# Side-chain changes in a nanobody designed against a Sphingobium JAB domain-containing protein

The target was a JAB domain-containing protein from Sphingobium, or possibly one domain of it: MVAGMRNPASLQLLVLDDEWRPLHRLHADHDWRRTMDALLRWDSRWLAIEQRRTGGLLPHWADIRLTRVLSKRLRPMEIGLADHVIHSGQGRFSFREAGLL

The starting nanobody, numbered sequentially and not by an antibody scheme, was: EVQLVESGGGLVQAGGSLRLSCAASGFTSNIILMGWYRQAPGKQRVVVASILDDGSITYANSVKGRFTISRDNAKNTVYLQMNSLKPEDTAVYYCARIYFGGRRLSFSWGQGTQVTVSS

Computed backbone of the complex, before any changes:
Amino acid sequence: MVAGMRNPASLQLLVLDDEWRPLHRLHADHDWRRTMDALLRWDSRWLAIEQRRTGGLLPHWADIRLTRVLSKRLRPMEIGLADHVIHSGQGRFSFREAGLL
Amino acid sequence: EVQLVESGGGLVQAGGSLRLSCAASGFTSNIILMGWYRQAPGKQRVVVASILDDGSITYANSVKGRFTISRDNAKNTVYLQMNSLKPEDTAVYYCARIYFGGRRLSFSWGQGTQVTVSS
């Protein structure tokens, strides 16, 4: 997946409480096992994707695919994907606000 | 390239129902999402309901259990059934499509239809 790519964009996963406040932040270079361990250790039902890049706010196909792959992996565990947010410059794009989640 | 036309809005008393329709003309491939959005006076436009190309459906929490989104692919039309309407549902309702026109994601918007719910 795009996680672990070595370019100026950064991608993080946020472990959230039930009010969607951040509890813990994971770097994208973590493998899937470390992500699952963090969710279990924090007893969290919520995750968000946070992404910063220089190439504009609107999602690319790869961003859509990332959201879908992660959502499918989380669904059997009853963990929700609260949002996927892309930051670029002063702007932000929220997948949930756009209706993509 | 695609034109979206909303219809079915109007004035209704609280507790009533309305069915919105969004007819699309023109041709679009690579549609990711078809959805309904609303904008109350002085507020930002917010998502109400959406259908993604993988079949998943999402609703805003404020409308869950009261609103139902559906589509008719043969008629190129998406619907919003609105039941148990409340005054706070008063807004201009827009339909939209999100699609890829090449590498970049694009939005097409309708012109909107007014829904007014009197107490």

All structures and binding outcomes were computed predictions, not measurements.

## Serine 50 to aspartate and leucine 52 to tyrosine

In the binder's CDR2, aspartate replaced Ser50, which hydrogen-bonded to the backbone of target Gly99, and tyrosine replaced Leu52, which rested against target Leu100. Carrying both changes, the modelled complex appeared far less stable than that of the parent sequence, here the starting nanobody. No reliable binding mode emerged; a buried charge or an oversized ring may have been responsible.

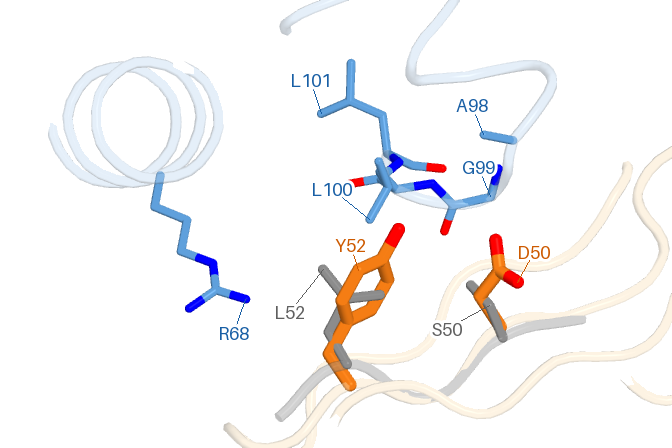
Serine 50 to aspartate and leucine 52 to tyrosine, overlaid on the parent pose, with old side chains gray, new ones orange and target residues, including Gly99 and Leu100, blue. Each close-up shows one of several predicted models, with close polar atoms joined by dashes; some don't hold up in repeat predictions, and the text doesn't count them.

## Isoleucine 32 to leucine and aspartate 54 to glycine

Ile32 in CDR1, which grazed target Arg68 and Leu100, became leucine, and Asp54 in CDR2, also just reaching that arginine, became glycine. Predicted binding showed a large loss relative to the parent sequence. The candidate could not be placed with confidence, and such light original contacts did not explain the loss.

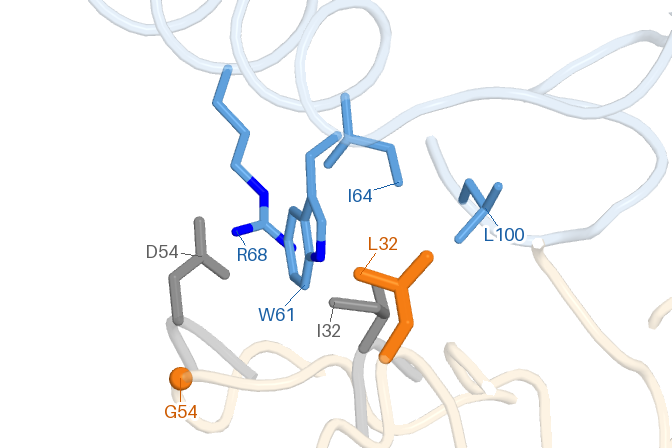
Isoleucine 32 to leucine and aspartate 54 to glycine, with target Trp61, Arg68 and Leu100.

## Arginine 104 to tyrosine and phenylalanine 107 to tryptophan

In CDR3, tyrosine replaced Arg104, which brushed target Gly55, and tryptophan replaced Phe107, which lay against target Phe93. This form was predicted to perform about on a par with the parent sequence, which was kept. Tyr104 skimmed target His60, while Trp107 leaned on target Ala98, perhaps trading one nonpolar contact for another.

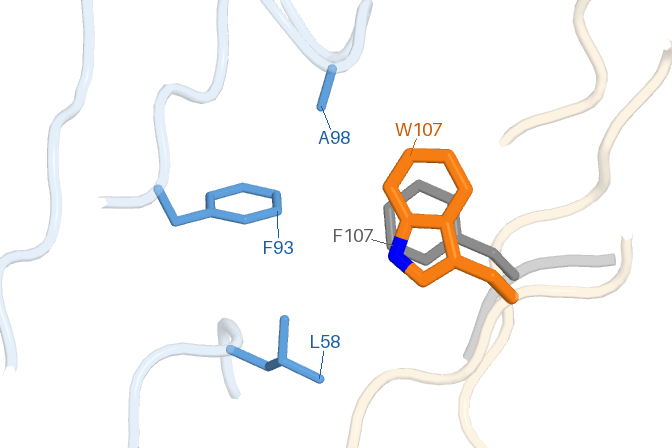
Phenylalanine 107 to tryptophan, with target Leu58, Phe93 and Ala98.

## Aspartate 53 to arginine and leucine 105 to glutamine

Asp53 in CDR2, salt-bridged to target Arg68, became arginine, and Leu105 in CDR3, packed against target Pro59, became glutamine. Benchmarked against the parent sequence, the candidate ranked far lower for predicted binding. Its pose was uncertain, but charge repulsion from the target arginine and a polar amide beside the proline ring were both plausible causes.

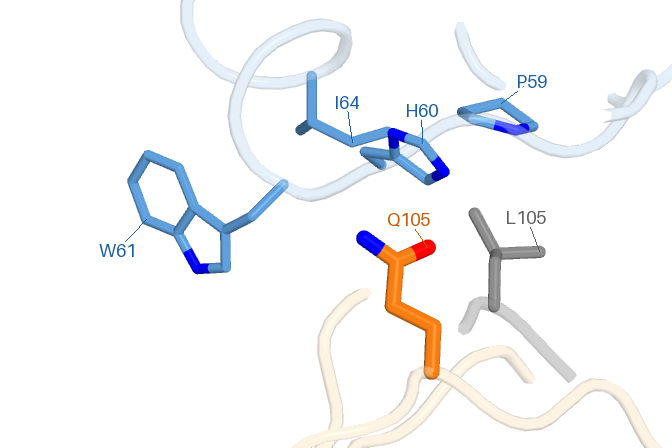
Leucine 105 to glutamine, overlaid on the parent pose, with target Pro59 and His60.

## Serine 50 to arginine and phenylalanine 107 to valine

Arginine took the place of Ser50, the hydrogen-bond partner of target Gly99, and valine that of Phe107, the neighbour of target Phe93. With these changes, the computed complex appeared much less stable than the parent complex. No dependable structure resulted. Arginine may have been too long to fit beside the target backbone, and valine too short to replace an aromatic ring.

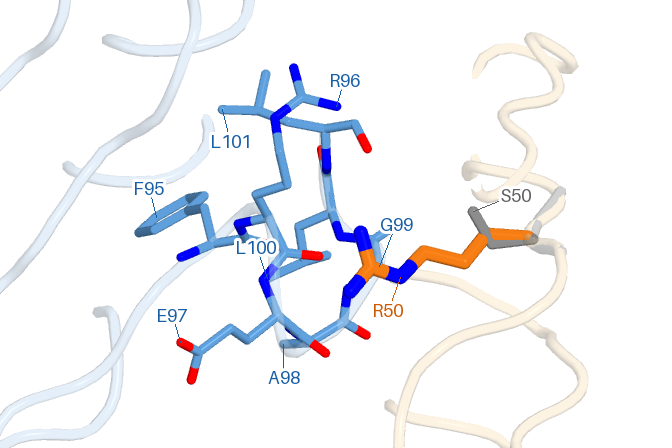
Serine 50 to arginine, overlaid on the parent pose, with target residues Phe95 through Leu101.

## Aspartate 53 to tryptophan and leucine 105 to tryptophan

Tryptophan replaced both Asp53, which paired with target Arg68, and Leu105, which sat on target Pro59. When binding was modelled, the result was a heavy loss relative to the parent sequence. The new contacts were unresolved, though tryptophan could not have kept the salt bridge and may have crowded the proline.

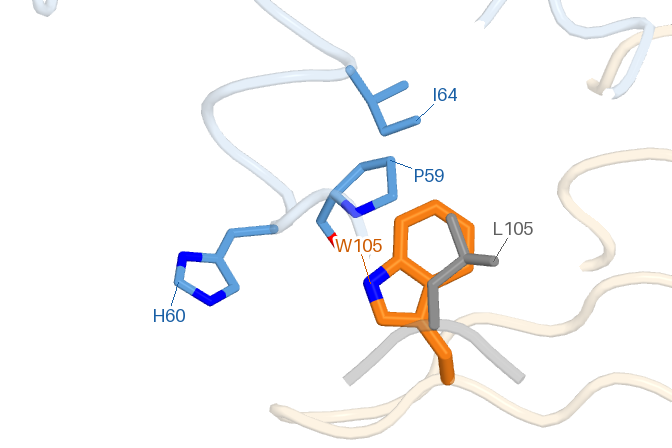
Leucine 105 to tryptophan, overlaid on the parent pose, with target Pro59, His60 and Ile64.

## Aspartate 54 to tryptophan and phenylalanine 100 to isoleucine

Asp54, in marginal contact with target Arg68, became tryptophan, and Phe100 in CDR3, which spanned target His60, Trp61 and Ile64, became isoleucine. Against the target, this form was expected to perform far worse than the parent sequence. It found no convincing orientation. Isoleucine possibly covered that patch less well than a flat ring, and losing an acid near the arginine may also have mattered.

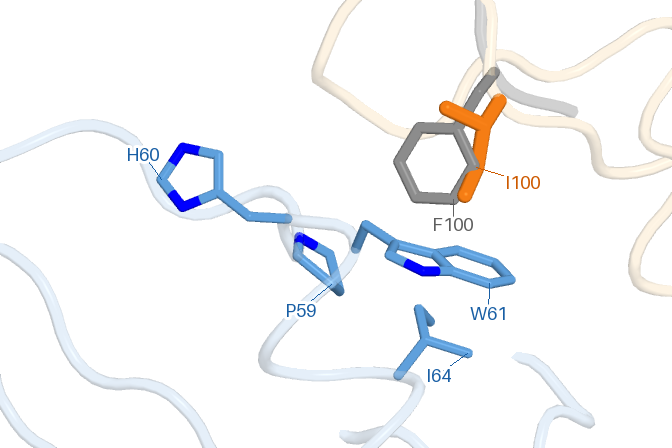
Phenylalanine 100 to isoleucine, with target His60, Trp61 and Ile64.

## Threonine 58 to aspartate and leucine 105 to phenylalanine

Aspartate replaced Thr58 in CDR2, which contacted target Leu101, and phenylalanine replaced Leu105 beside target Pro59. Compared with the parent sequence, the candidate ranked much lower for computed binding. Its placement was unreliable. A carboxylate probably suited the target's nonpolar leucine poorly, while the rigid ring may have had the wrong shape for the proline.

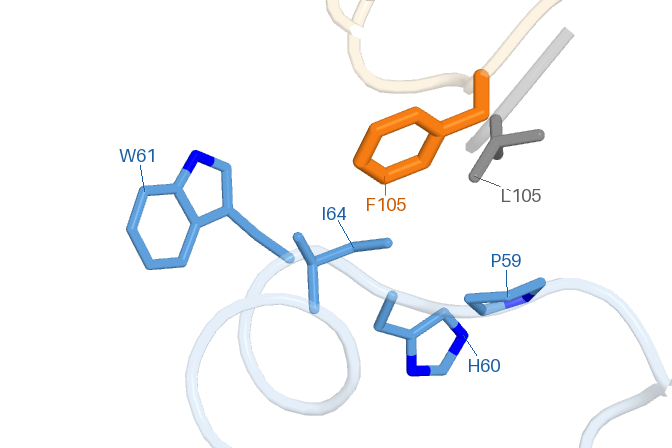
Leucine 105 to phenylalanine, overlaid on the parent pose, with target Pro59 and Trp61.

## Phenylalanine 100 to glutamate and arginine 103 to glycine

Phe100, which covered target His60, Trp61 and Ile64, became glutamate, and Arg103 in CDR3, which only grazed that histidine, became glycine. Carrying this pair, the predicted complex appeared less stable than that of the parent sequence. No trustworthy contacts could be read, but exchanging aromatic packing for a charge on a largely nonpolar patch was a likely cost.

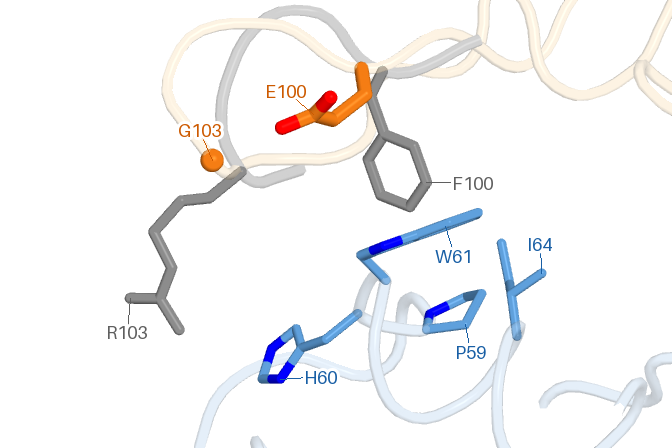
Phenylalanine 100 to glutamate and arginine 103 to glycine, with target His60, Trp61 and Ile64.

## Threonine 58 to isoleucine and arginine 103 to glutamate

Isoleucine replaced Thr58, which rested on target Leu101, and glutamate replaced Arg103 at the fringe of target His60. Predicted binding showed a gain, and this candidate became the parent sequence.

Ile58 still met target Leu101, while Glu103 only brushed target Pro59 and His60. Elsewhere in this model, binder Asp54 formed a salt bridge with target Arg68, and binder Ile32 lay against target Trp61. Isoleucine, branched like threonine but lacking its hydroxyl, plausibly matched the leucine better, although the two changes were not tested separately.

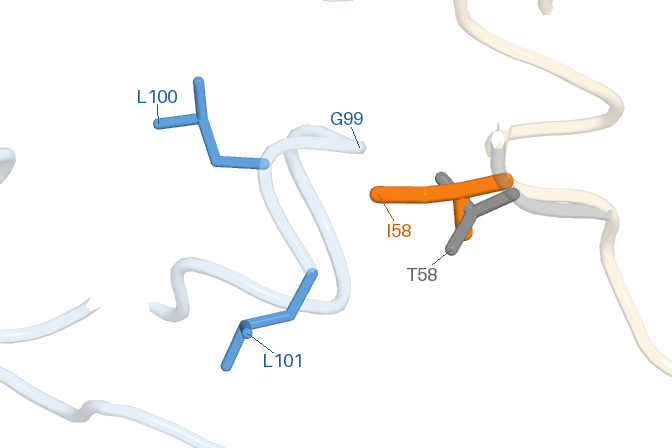
Threonine 58 to isoleucine, with target Gly99, Leu100 and Leu101.

## Leucine 52 to methionine and arginine 104 to threonine

Leu52, lying against target Leu100, became methionine, and Arg104, now just reaching target Pro59, became threonine. In the prediction, this form performed roughly as well as the parent sequence and was not carried forward. Met52 preserved the leucine contact, as a flexible nonpolar chain might. Thr104 settled against target Leu58 and His60, yet this added packing brought no evident net benefit.

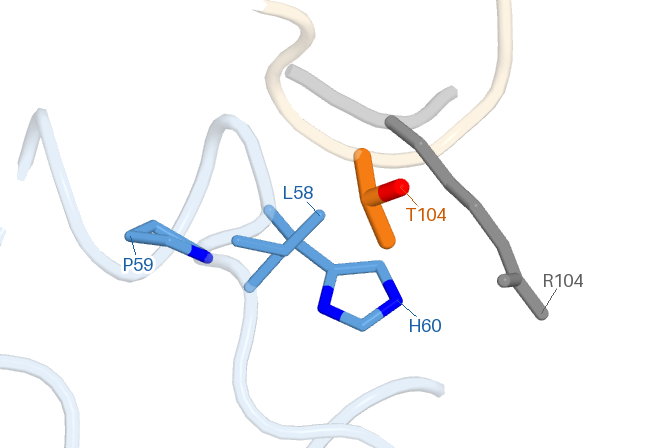
Arginine 104 to threonine, with target Leu58, Pro59 and His60.

## Aspartate 54 to glutamate and glutamate 103 to leucine

Glutamate replaced Asp54, salt-bridged to target Arg68, and leucine replaced Glu103, which skimmed target Pro59 and His60. The candidate ranked about equally with the parent sequence for predicted binding and was set aside. Glu54 touched the arginine without a salt bridge, Leu103 grazed the histidine, and binder Leu52 lost its packing against target Leu100. Retaining a negative charge near the arginine may have been sufficient.

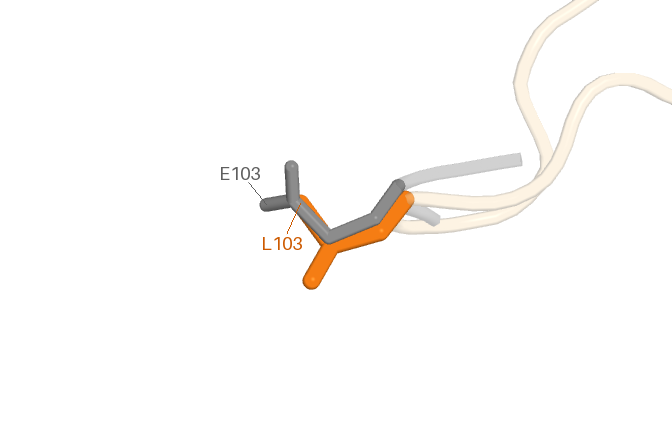
Glutamate 103 to leucine, with no target residue near enough to be drawn.

## Isoleucine 58 to tyrosine and glutamate 103 to leucine

Ile58, packed against target Leu101, became tyrosine, and Glu103, lightly touching target Pro59 and His60, again became leucine. With both changes, the modelled complex appeared far less stable than the parent complex and had no well-defined arrangement. Because Leu103 had been tolerated in the preceding candidate, the bulky tyrosine was the likelier cause.

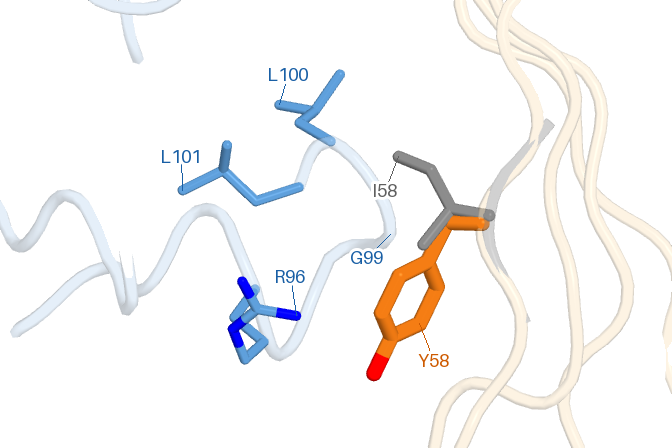
Isoleucine 58 to tyrosine, overlaid on the parent pose, with target Leu100 and Leu101.

## Aspartate 54 to leucine and phenylalanine 100 to tryptophan

Leucine replaced Asp54, the partner of target Arg68, and tryptophan replaced Phe100 on target His60, Trp61 and Ile64. The computed result for binding was a large loss relative to the parent sequence. The geometry remained uncertain. Leucine removed a charge pair and the larger ring may have overfilled the site, so either change could have contributed.

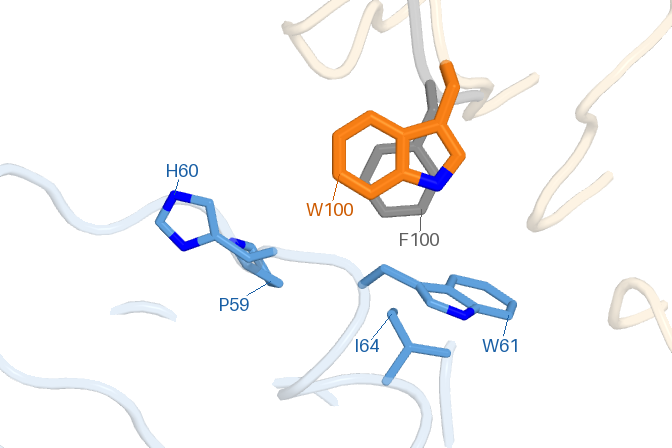
Phenylalanine 100 to tryptophan, overlaid on the parent pose, with target His60, Trp61 and Ile64.

## Isoleucine 32 to serine and aspartate 54 to glutamate

Ile32, which leaned on target Trp61, became serine, and Asp54, paired with target Arg68, became glutamate. This form was predicted to perform much worse than the parent sequence and could not be positioned reliably. Glu54 had been tolerated earlier with a different partner change, which pointed to the loss of nonpolar packing against the tryptophan.

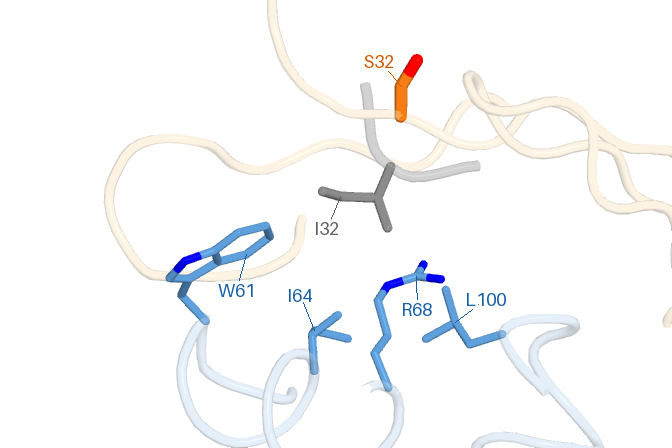
Isoleucine 32 to serine, with target Trp61, Ile64 and Arg68.

## Leucine 52 to glutamine and leucine 105 to tryptophan

Glutamine replaced Leu52, which contacted target Leu100, and tryptophan replaced Leu105, which contacted target Pro59. Set against the parent sequence, the candidate ranked far lower for modelled binding. No credible pose was obtained. A polar amide may have been unwelcome where leucine and methionine had served, and tryptophan may again have been too large.

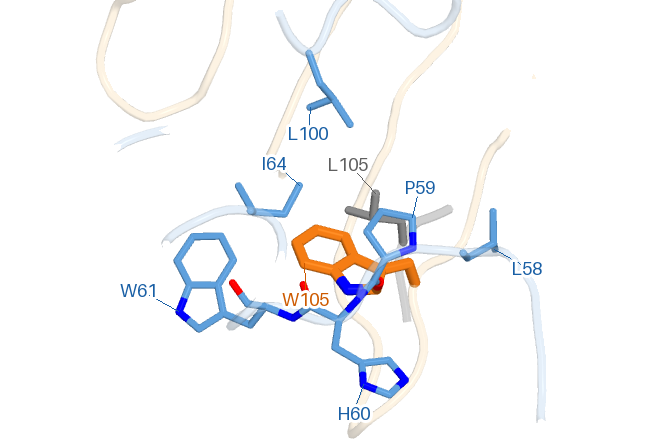
Leucine 105 to tryptophan, with target Pro59, His60 and Trp61.

## Aspartate 54 to arginine and leucine 105 to tyrosine

Asp54, in its salt bridge with target Arg68, became arginine, and Leu105, against target Pro59, became tyrosine. Carrying these changes, the predicted complex appeared much less stable than that of the parent sequence. Its contacts could not be assigned, but facing positive charges and an aromatic ring crowding the proline were both reasonable explanations.

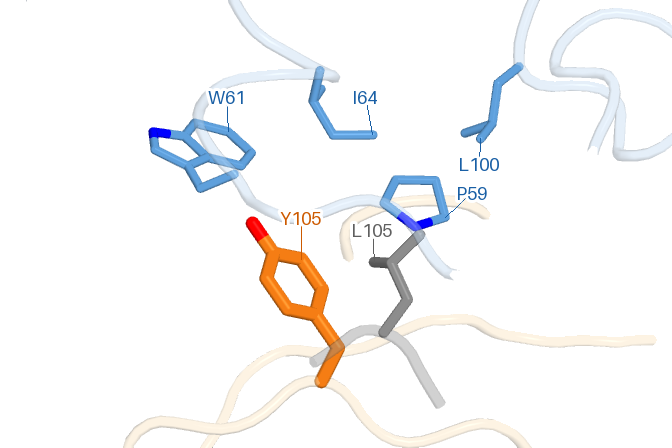
Leucine 105 to tyrosine, overlaid on the parent pose, with target Pro59, Trp61 and Ile64.

## Leucine 33 to alanine and serine 106 to alanine

Alanine replaced both Leu33 in CDR1, which lay against target Gly99 and Leu100, and Ser106 in CDR3, which had no persistent target contact. When binding was computed, the result was a gain over the parent sequence, and both changes were retained.

Ala33 only grazed target Leu100, and Ala106 still made no lasting contact. The additions lay elsewhere in the binder: Ser50 packed against target Gly99, Ile58 reached target Leu100, and Arg104 hydrogen-bonded to the backbone of target Gly55. Shortening residue 33 may have let the target's terminal loop settle closer, although an effect of Ala106 on CDR3 shape could not be excluded.

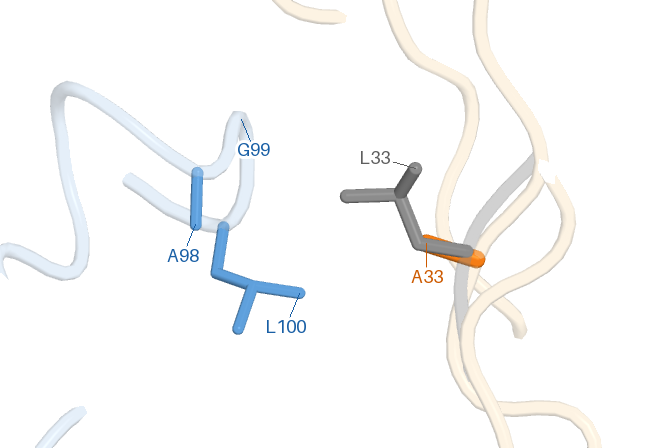
Leucine 33 to alanine, with target Ala98, Gly99 and Leu100.

## The final design and the target's preferences

The best design combined leucine 33 to alanine, threonine 58 to isoleucine, arginine 103 to glutamate and serine 106 to alanine. It ranked far above the starting nanobody for predicted binding, with an interface modelled at moderate confidence.

Its sequence was: EVQLVESGGGLVQAGGSLRLSCAASGFTSNIIAMGWYRQAPGKQRVVVASILDDGSIIYANSVKGRFTISRDNAKNTVYLQMNSLKPEDTAVYYCARIYFGGERLAFSWGQGTQVTVSS

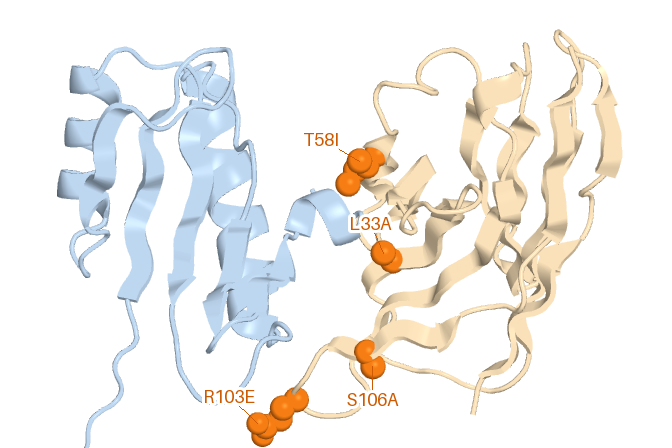
The whole final complex, with the target pale blue, the binder pale orange and side chains differing from the start as orange spheres.

Because changes were always paired, preferences at single positions remained inferences. Around target Ala98 through Leu101, the predictions favored a binder with compact, mostly nonpolar side chains: Val47, Ile58 and Ile98 for packing, alanine at 33, and leucine or methionine at 52. Binder Tyr37 and the small Ser50 supplied hydrogen bonds to the target backbone. Positions 37, 47 and 98 were never varied.

At target Arg68, the predictions favored acidic residues at binder positions 53 and 54. On the patch formed by target Pro59, His60, Trp61 and Ile64, they favored binder Ile32, Phe100 and Leu105, the last also forming a backbone hydrogen bond with the proline. Every candidate altering one of these three fell behind, even with another nonpolar residue, suggesting that shape mattered. An aromatic ring suited binder position 107 near target Phe93, while 103 and 104 tolerated more variety.

The predictions argued against positive charge opposite target Arg68, charged or polar replacements at the nonpolar contacts, and added bulk at binder positions 50, 52, 58, 100 and 105.